Designing an antibody Fv against a bacterial thioredoxin

The target was thioredoxin from Bacteroidota: MAEFQNILQSGKLVLVDFSAEWCGPCKMMAPVLKEVKERLGDAVTILKVDVDRNPAAARAYEVQGVPTLVLIRSGKTLWRQSGAMPAHQLMQIIQQHS

The starting antibody Fv, with its heavy (H:) and light (L:) chains each numbered sequentially, was: VH: QVQLQQSGPELVRPGASVKMSCKASGYDITDYEMHWVKQRPGQALEWIGMIDDFYELLTLNQKFRGKATLNVDKSSNTAYMQLSSLTSEDSAVYYCARGYSRLEYWGQGTTLTVSS VL: DIQMTQSPASLSASVGETVTITCRASENIGKIFTWYQQKQGKSPQLLVYNADNLAEGVPSRFSGSGSGTQFSLKINSLQPEDFGGYFCQHSTEDLMTFGGGTKLEVK

Predicted structure:
């Protein structure tokens, strides 16, 4: 929790992936997030939050379903979306907020 | 066909370090958390920590900070744990296991004996 | 940190009997709770997850129950292969905690 809050306040562009072990579509996002990180490198920091192991974070961001992606800088939510999406679309969104 | 194959038993002297391995097959080791668990003879399981290479997450049980170091080598699909400054209290079986809130796949264990 | 108190520490029973093992969490953990079986000289194996879901391949004579702070594992009509160790477990983002274990021995 403390490290999570430190990263969110770091001034870096952070993409948070809210997920769960029982979530099939969350598994489909794994290769998407991997491609995004490979192409964008240090331009984005990607974090995973397991909603079962961290229900407080899920409540704080009003996560009602998984996967939910939240883009954050300096503690502020810039964009969010529930559901899986392709890598090129996600990279465009990240770049729009860079 | 997920399998975790751990390195063989170790016999070491007090004060030494040891590095043990956990080779994953049937999946890409970077796709899941890898956990490490200690069990002394006849005793309960004790969680050491976990590493998630993709998300660059590393979490250690406070008891093992300064004792255990966790790493992943993507190219060999292998996780490693190094234990330093060994004492007789470190004599145990050490398991690697894959999972998140629950550990679904376990290695066969590596027996470490620290003896003077 | 959350403490997992497992009881009994050991239990003797005969084939065909029904036994119950319990585990108490020091605070409300919902259903984020797991049972493992560990046979002598072997690594642990997943038995029950989310308090009451049987892992793949686990016989229906096993059942888990509970929520919050009180959890139970029930084994109906014990078979010879059921003797061994049993551990409960909970995890958070920062810590994975096991109970002290129960040794189930043949009478």
């Amino acid at each position: 929790m403390a490290e999570f809050q430190n990263i969110l306040q770091s001034g870096k562009l952070v993409l948070v992936d809210f997920s769960a072990e029982w979530c099939g579509p969350c598994k489909m996002m794994a290769p998407v997030l991997k491609e995004v990180k490979e192409r964008l490198g240090d331009a984005v920091t990607i974090l995973k939050v397991d909603v079962d192991r961290n229900p407080a974070a899920a409540r704080a961001y009003e996560v009602q379903g998984v996967p939910t992606l939240v883009l954050i800088r300096s503690g502020k939510t810039l964009w969010r979306q529930s559901g899986a999406m392709p890598a090129h679309q996600l990279m465009q969104i990240i770049q729009q907020h860079s | 066909q997920v399998q975790l194959q751990q390195s063989g038993p170790e016999l070491v002297r007090p004060g030494a370090s040891v590095k043990m391995s956990c080779k994953a097959s049937g999946y890409d080791i970077t796709d899941y958390e890898m956990h490490w668990v200690k069990q002394r003879p006849g005793q309960a399981l004790e969680w050491i920590g976990m590493i998630d290479d993709f998300y660059e997450l590393l979490t250690l049980n406070q008891k093992f900070r300064g004792k255990a170091t966790l790493n992943v080598d993507k190219s060999s699909n292998t996780a490693y744990m190094q234990l330093s400054s060994l004492t007789s209290e470190d004599s145990a079986v050490y398991y690697c296991a894959r999972g998140y809130s629950r550990l679904e796949y376990w290695g066969q264990g590596t027996t470490l004996t620290v003896s003077s | 940190d959350i403490q997992m108190t497992q009881s009994p520490a050991s239990l003797s029973a005969s084939v065909g009997e029904t036994v119950t093992i319990t585990c108490r969490a020091s605070e409300n953990i919902g259903k984020i709770f797991t049972w493992y079986q560990q046979k002598q000289g072997k690594s642990p194996q997943l038995l029950v997850y989310n308090a009451d879901n049987l892992a793949e391949g686990v016989p229906s004579r096993f059942s888990g129950s509970g929520s919050g702070t009180q959890f139970s594992l029930k084994i109906n009509s014990l078979q010879p292969e059921d003797f061994g160790g049993y551990f409960c477990q909970h995890s958070t983002e920062d810590l994975m905690t096991f109970g002290g274990g129960t040794k189930l021995e043949v009478k």

All structures and outcomes here came from computational prediction, and none was measured in a laboratory.

The first variant carried H:Y100R, and its predicted binding was reduced relative to the starting sequence. H:Tyr100, in CDR-H3, had packed against target Glu21 and Lys48, with a hydrogen bond to Lys48 and a backbone hydrogen bond to Glu21. The arginine variant could not be placed reliably on the target, so its contacts were unknown. Arginine might have paired with Glu21, but it also removed an aromatic ring and brought positive charge toward Lys48, which plausibly cost more. The starting sequence remained the parent sequence, the best design so far and the basis for the next substitution.

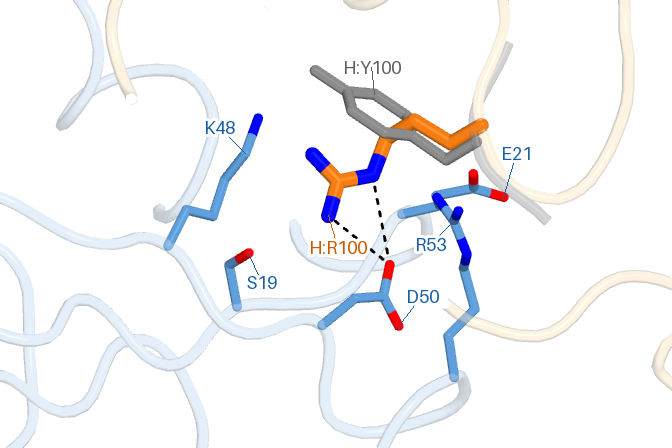
H:Y100R is shown with target Ser19, Glu21, Lys48, Asp50 and Arg53, with the old side chain in gray, the new one in orange and target residues in blue. In every panel, a dashed line is a polar contact in that particular model; a bond that most other predictions lack is treated as absent in the text.

The substitution H:F54K, in CDR-H2, was expected to reduce affinity. H:Phe54 had rested against Leu33, Lys34 and Lys37 on a target helix, and with lysine no dependable binding mode emerged. A lysine side chain is mostly hydrocarbon, so target lysines can join a leucine in supporting a ring. Replacing that ring with another positive charge probably weakened the packing and added repulsion. Phenylalanine was kept.

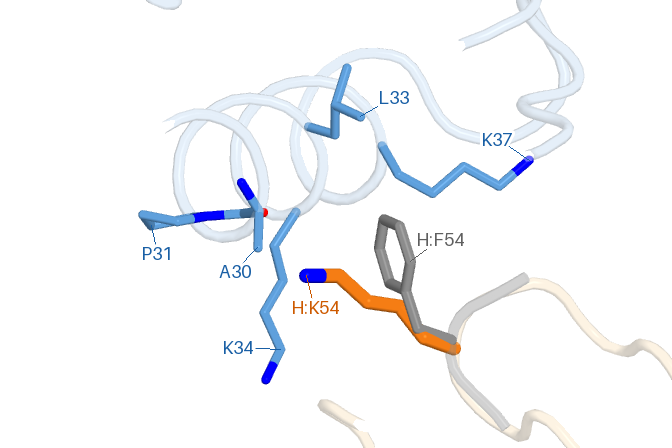
H:F54K is overlaid on the parent's pose, beside target Ala30, Pro31, Leu33, Lys34 and Lys37.

With L:S91A, in CDR-L3, predicted binding was improved. L:Ser91 had only grazed target Arg53, whereas alanine packed against it. The substitution removed just a hydroxyl group, which suggested that a small nonpolar side chain suited this spot beside the arginine better than a polar one. This variant became the parent sequence.

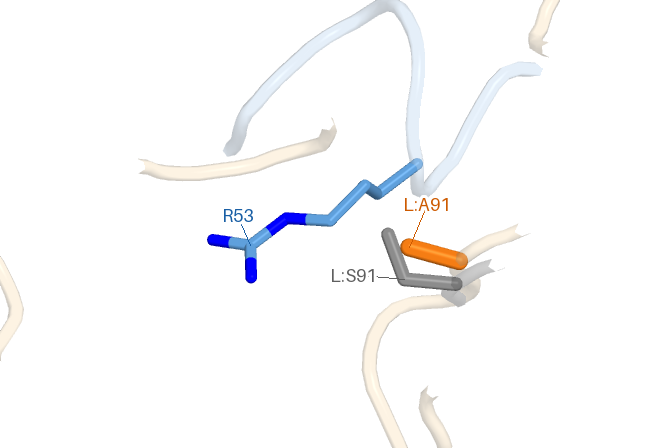
L:S91A is shown next to target Arg53.

At the same position, L:A91R was expected to reduce affinity sharply. Alanine had sat against target Arg53, and the arginine variant had no well-defined position on the target. A long, positively charged side chain there would likely both crowd and repel Arg53. The parent sequence kept L:Ala91.

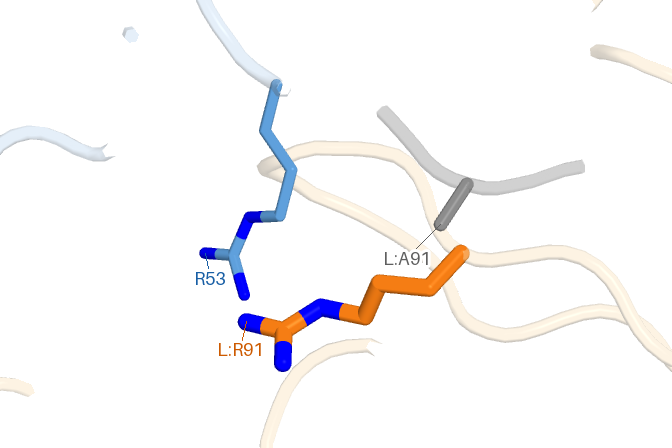
L:A91R is shown next to target Arg53.

Next came H:Y100W, for which predicted binding was greatly improved. In the parent sequence, H:Tyr100 packed against target Glu21, Lys48 and Arg53 and made a backbone hydrogen bond to Glu21. Tryptophan preserved all of this and also reached Ser19, Ala20 and Asp50. Its larger ring system appeared to cover this patch of strand and loop more completely, and an aromatic face is a good partner for lysine and arginine side chains. Together with the earlier arginine result, this pointed to a preference for a broad aromatic surface. H:Trp100 joined L:Ala91 in the parent sequence.

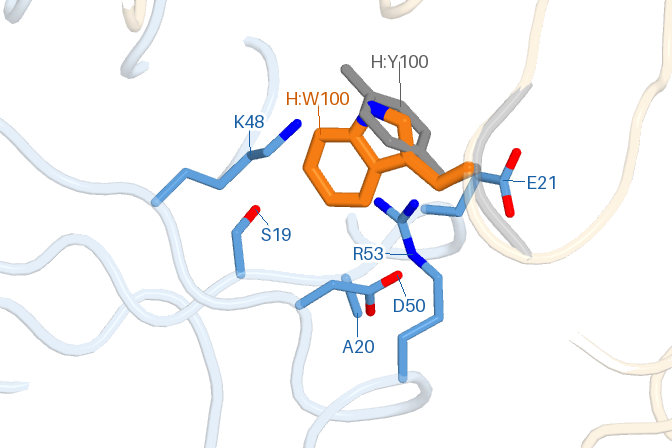
H:Y100W is shown among target Ser19, Ala20, Glu21, Lys48, Asp50 and Arg53.

Predicted binding was strongly reduced by H:Y55F, in CDR-H2. H:Tyr55 had lain across the target strand residues Ile46, Leu47 and Lys48, and had hydrogen bonded to Asp17. Phenylalanine kept the ring and lacked only the hydroxyl, yet the modelled complex became uncertain. The hydroxyl therefore seemed important in this background, perhaps as a polar partner for Asp17. Tyrosine stayed.

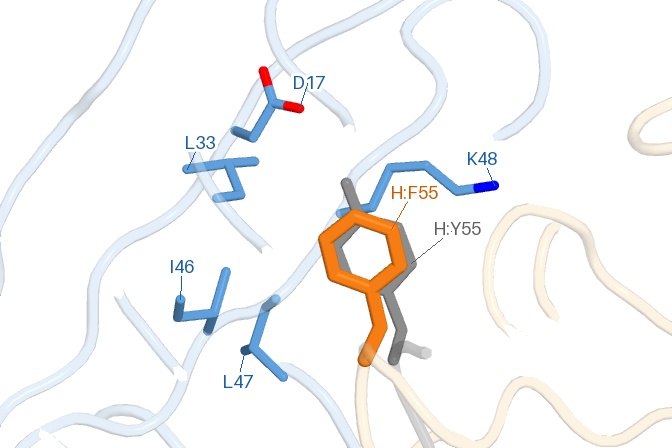
H:Y55F is shown with target Asp17, Leu33, Ile46, Leu47 and Lys48.

The substitution L:A91S restored the original serine, now in the presence of H:Trp100, and predicted binding was reduced. Both alanine and serine packed against target Arg53 in this background, so the contacts did not explain the difference. The result did agree with the earlier comparison of the same two residues, and alanine was retained.

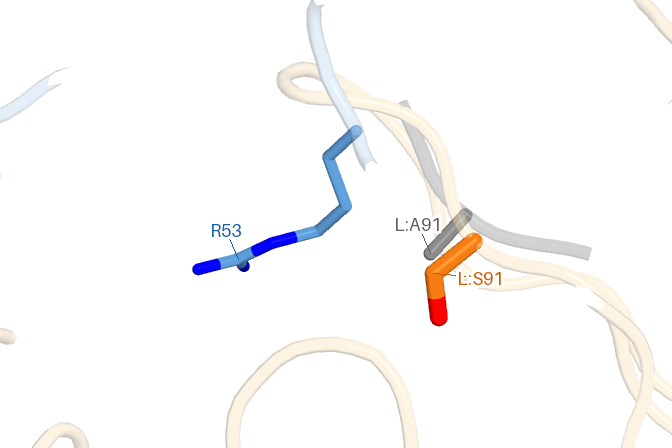
L:A91S is shown beside target Arg53.

In CDR-H1, H:E33Q was expected to reduce affinity by a wide margin. H:Glu33 had formed salt bridges with target Lys48 and Arg53, and the glutamine variant gave no trustworthy complex. Glutamine is nearly the same size as glutamate and can still hydrogen bond, but it is neutral. The comparison thus suggested that the negative charge itself was what these basic residues required. The parent sequence was unchanged.

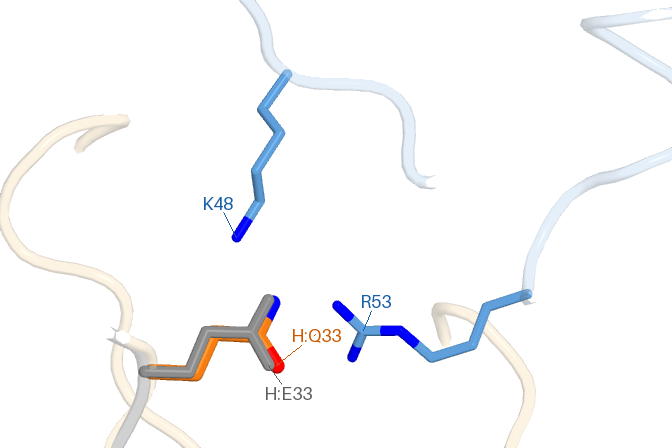
H:E33Q is overlaid on the parent's pose, with target Lys48 and Arg53.

For H:R102F, in CDR-H3, predicted binding was improved. H:Arg102 had packed against target Glu21 and formed a salt bridge with it. Phenylalanine gave up the salt bridge but still packed on Glu21 and gained a backbone hydrogen bond to it. Elsewhere, H:Tyr55 lost its hydrogen bond to target Asp17, and H:Ser101 lost its side-chain hydrogen bond to Glu21.

These contacts alone did not account for the gain. Possibly the salt bridge had been worth little, as is common for ion pairs exposed to water, and the ring allowed the loop to settle more favorably. The predicted improvement also showed that the Asp17 hydrogen bond was not indispensable, so it may not have been the whole explanation for H:Y55F. H:Phe102 was carried forward with H:Trp100 and L:Ala91.

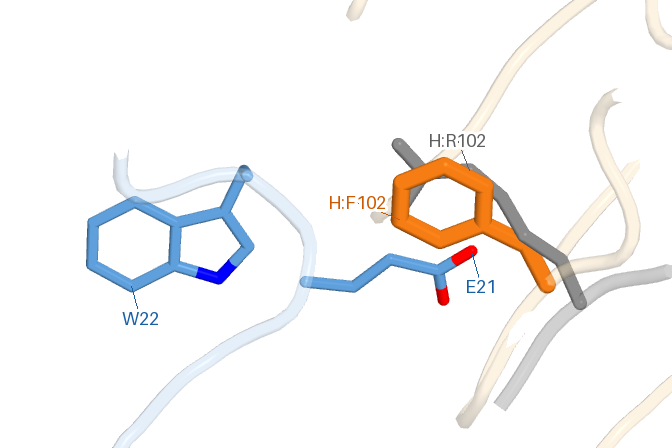
H:R102F is shown with target Glu21 and Trp22.

A large reduction in predicted binding followed H:F54T. The phenylalanine had still been packed against target Leu33, Lys34 and Lys37, while the threonine variant could not be positioned with any certainty. Threonine is uncharged, so repulsion could not explain this result. What it shared with lysine was the absence of a large hydrophobic ring, and lost packing against the helix was the simplest reading of both outcomes. H:Phe54 remained.

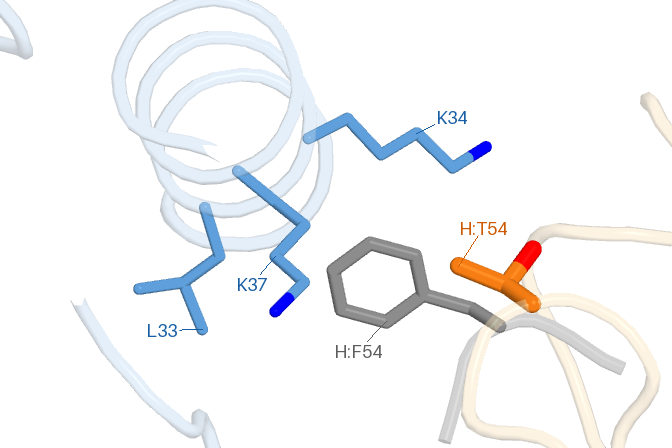
H:F54T is overlaid on the parent's pose, against target Leu33, Lys34 and Lys37.

The variant with H:G99Q, in CDR-H3, was expected to have much lower affinity. H:Gly99 had made only marginal contact with target Glu21, and glutamine left the binding mode unresolved. A residue can matter while touching very little. Glycine takes up minimal room and permits unusual backbone angles, so glutamine may have crowded the interface or distorted the loop that presented H:Trp100. Glycine was kept.

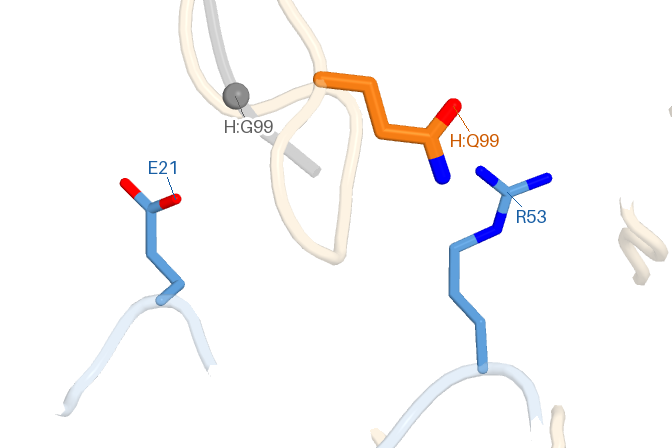
H:G99Q is shown with target Glu21 and Arg53.

When L:A91E was introduced, predicted binding was greatly reduced. Alanine had packed against target Arg53, and although glutamate could in principle pair with an arginine, no convincing complex was obtained. Large side chains of either charge had now fared badly here, which suggested that limited space outweighed charge complementarity. The parent sequence again kept alanine.

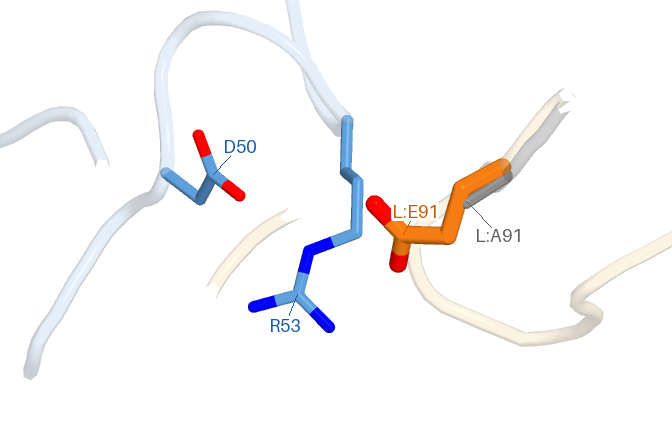
L:A91E is overlaid on the parent's pose, near target Asp50 and Arg53.

The CDR-H3 substitution H:S101V was expected to reduce affinity severely. H:Ser101 had packed against target Arg53 and made a backbone hydrogen bond to Glu21, and the valine variant's placement was unreliable. Valine is bulkier, nonpolar and branched close to the backbone. It may have fitted poorly among these charged residues or shifted the backbone away from Glu21. Serine stayed in place.

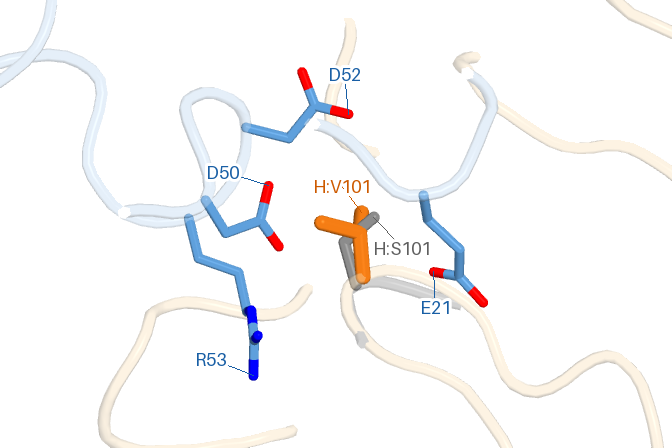
H:S101V is overlaid on the parent's pose, among target Glu21, Asp50, Asp52 and Arg53.

With H:Y55D, predicted binding was reduced substantially. In this parent sequence H:Tyr55 packed against target Ile46, Leu47 and Lys48, and the aspartate variant had no clear docking arrangement. Aspartate probably lost that packing and may have been repelled by target Asp17. Since phenylalanine had also scored poorly, neither a ring alone nor a short polar group seemed to replace tyrosine, which was retained.

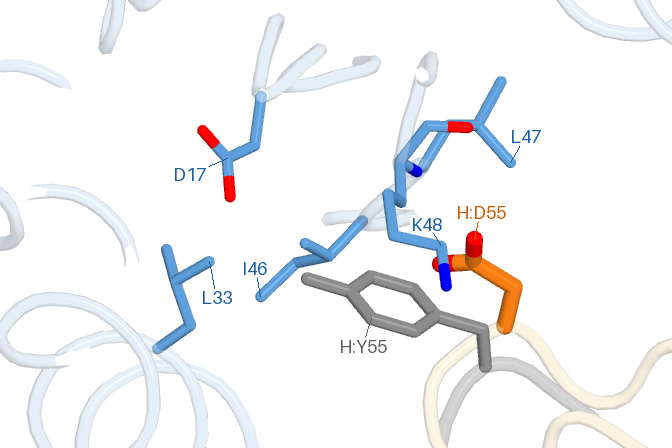
H:Y55D is overlaid on the parent's pose, with target Asp17, Leu33, Ile46, Leu47 and Lys48.

In CDR-L1, L:I32L was expected to reduce affinity. L:Ile32 had packed against target Asp52. Leucine packed against both Asp52 and Arg53, and H:Ser101 regained its side-chain hydrogen bond to Glu21. The contacts offered no reason for the decline, a reminder that more contacts need not mean a better design. Isoleucine was kept.

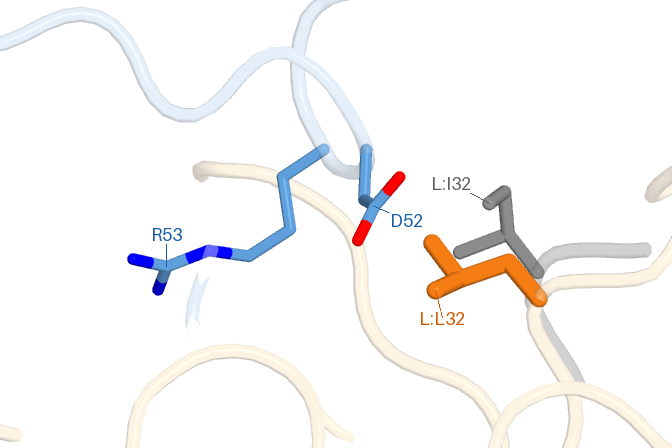
L:I32L is shown with target Asp52 and Arg53.

The best design overall combined L:S91A/H:Y100W/H:R102F. Its predicted binding was greatly improved over the start, with H:Y100W giving the largest step, and its interface was modelled with confidence.

Its sequence was: VH: QVQLQQSGPELVRPGASVKMSCKASGYDITDYEMHWVKQRPGQALEWIGMIDDFYELLTLNQKFRGKATLNVDKSSNTAYMQLSSLTSEDSAVYYCARGWSFLEYWGQGTTLTVSS VL: DIQMTQSPASLSASVGETVTITCRASENIGKIFTWYQQKQGKSPQLLVYNADNLAEGVPSRFSGSGSGTQFSLKINSLQPEDFGGYFCQHATEDLMTFGGGTKLEVK

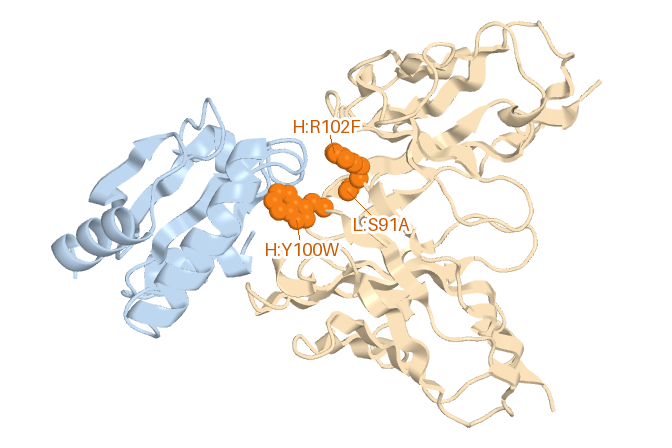
The final complex is shown with the target in pale blue, the binder in pale orange and the side chains that differ from the start as orange spheres.

The predictions favored a binder that met this thioredoxin's basic residues with acids and aromatic rings. H:Glu33 paired with target Lys48 and Arg53, and its charge appeared essential. H:Asp52 also paired with Lys48, H:Asp28, H:Thr30 and H:Asp31 engaged Lys34, and L:Glu93 contacted Arg53 and Asn54, although none of these was varied. The preferred rings were H:Phe54 on the Leu33, Lys34 and Lys37 helix patch, H:Tyr55 with its hydroxyl over Ile46 to Lys48, H:Trp100 across Ser19 to Glu21, Lys48, Asp50 and Arg53, and H:Phe102 at Glu21.

Small residues were favored at H:Gly99, H:Ser101 and L:Ala91, around target Glu21 and Arg53, and isoleucine was preferred to leucine at L:32, beside Asp52. The predictions argued against adding bulk at the small positions, replacing the rings with charged or small side chains, removing the H:Tyr55 hydroxyl, neutralizing H:Glu33, or choosing a residue merely because an opposite charge lay nearby.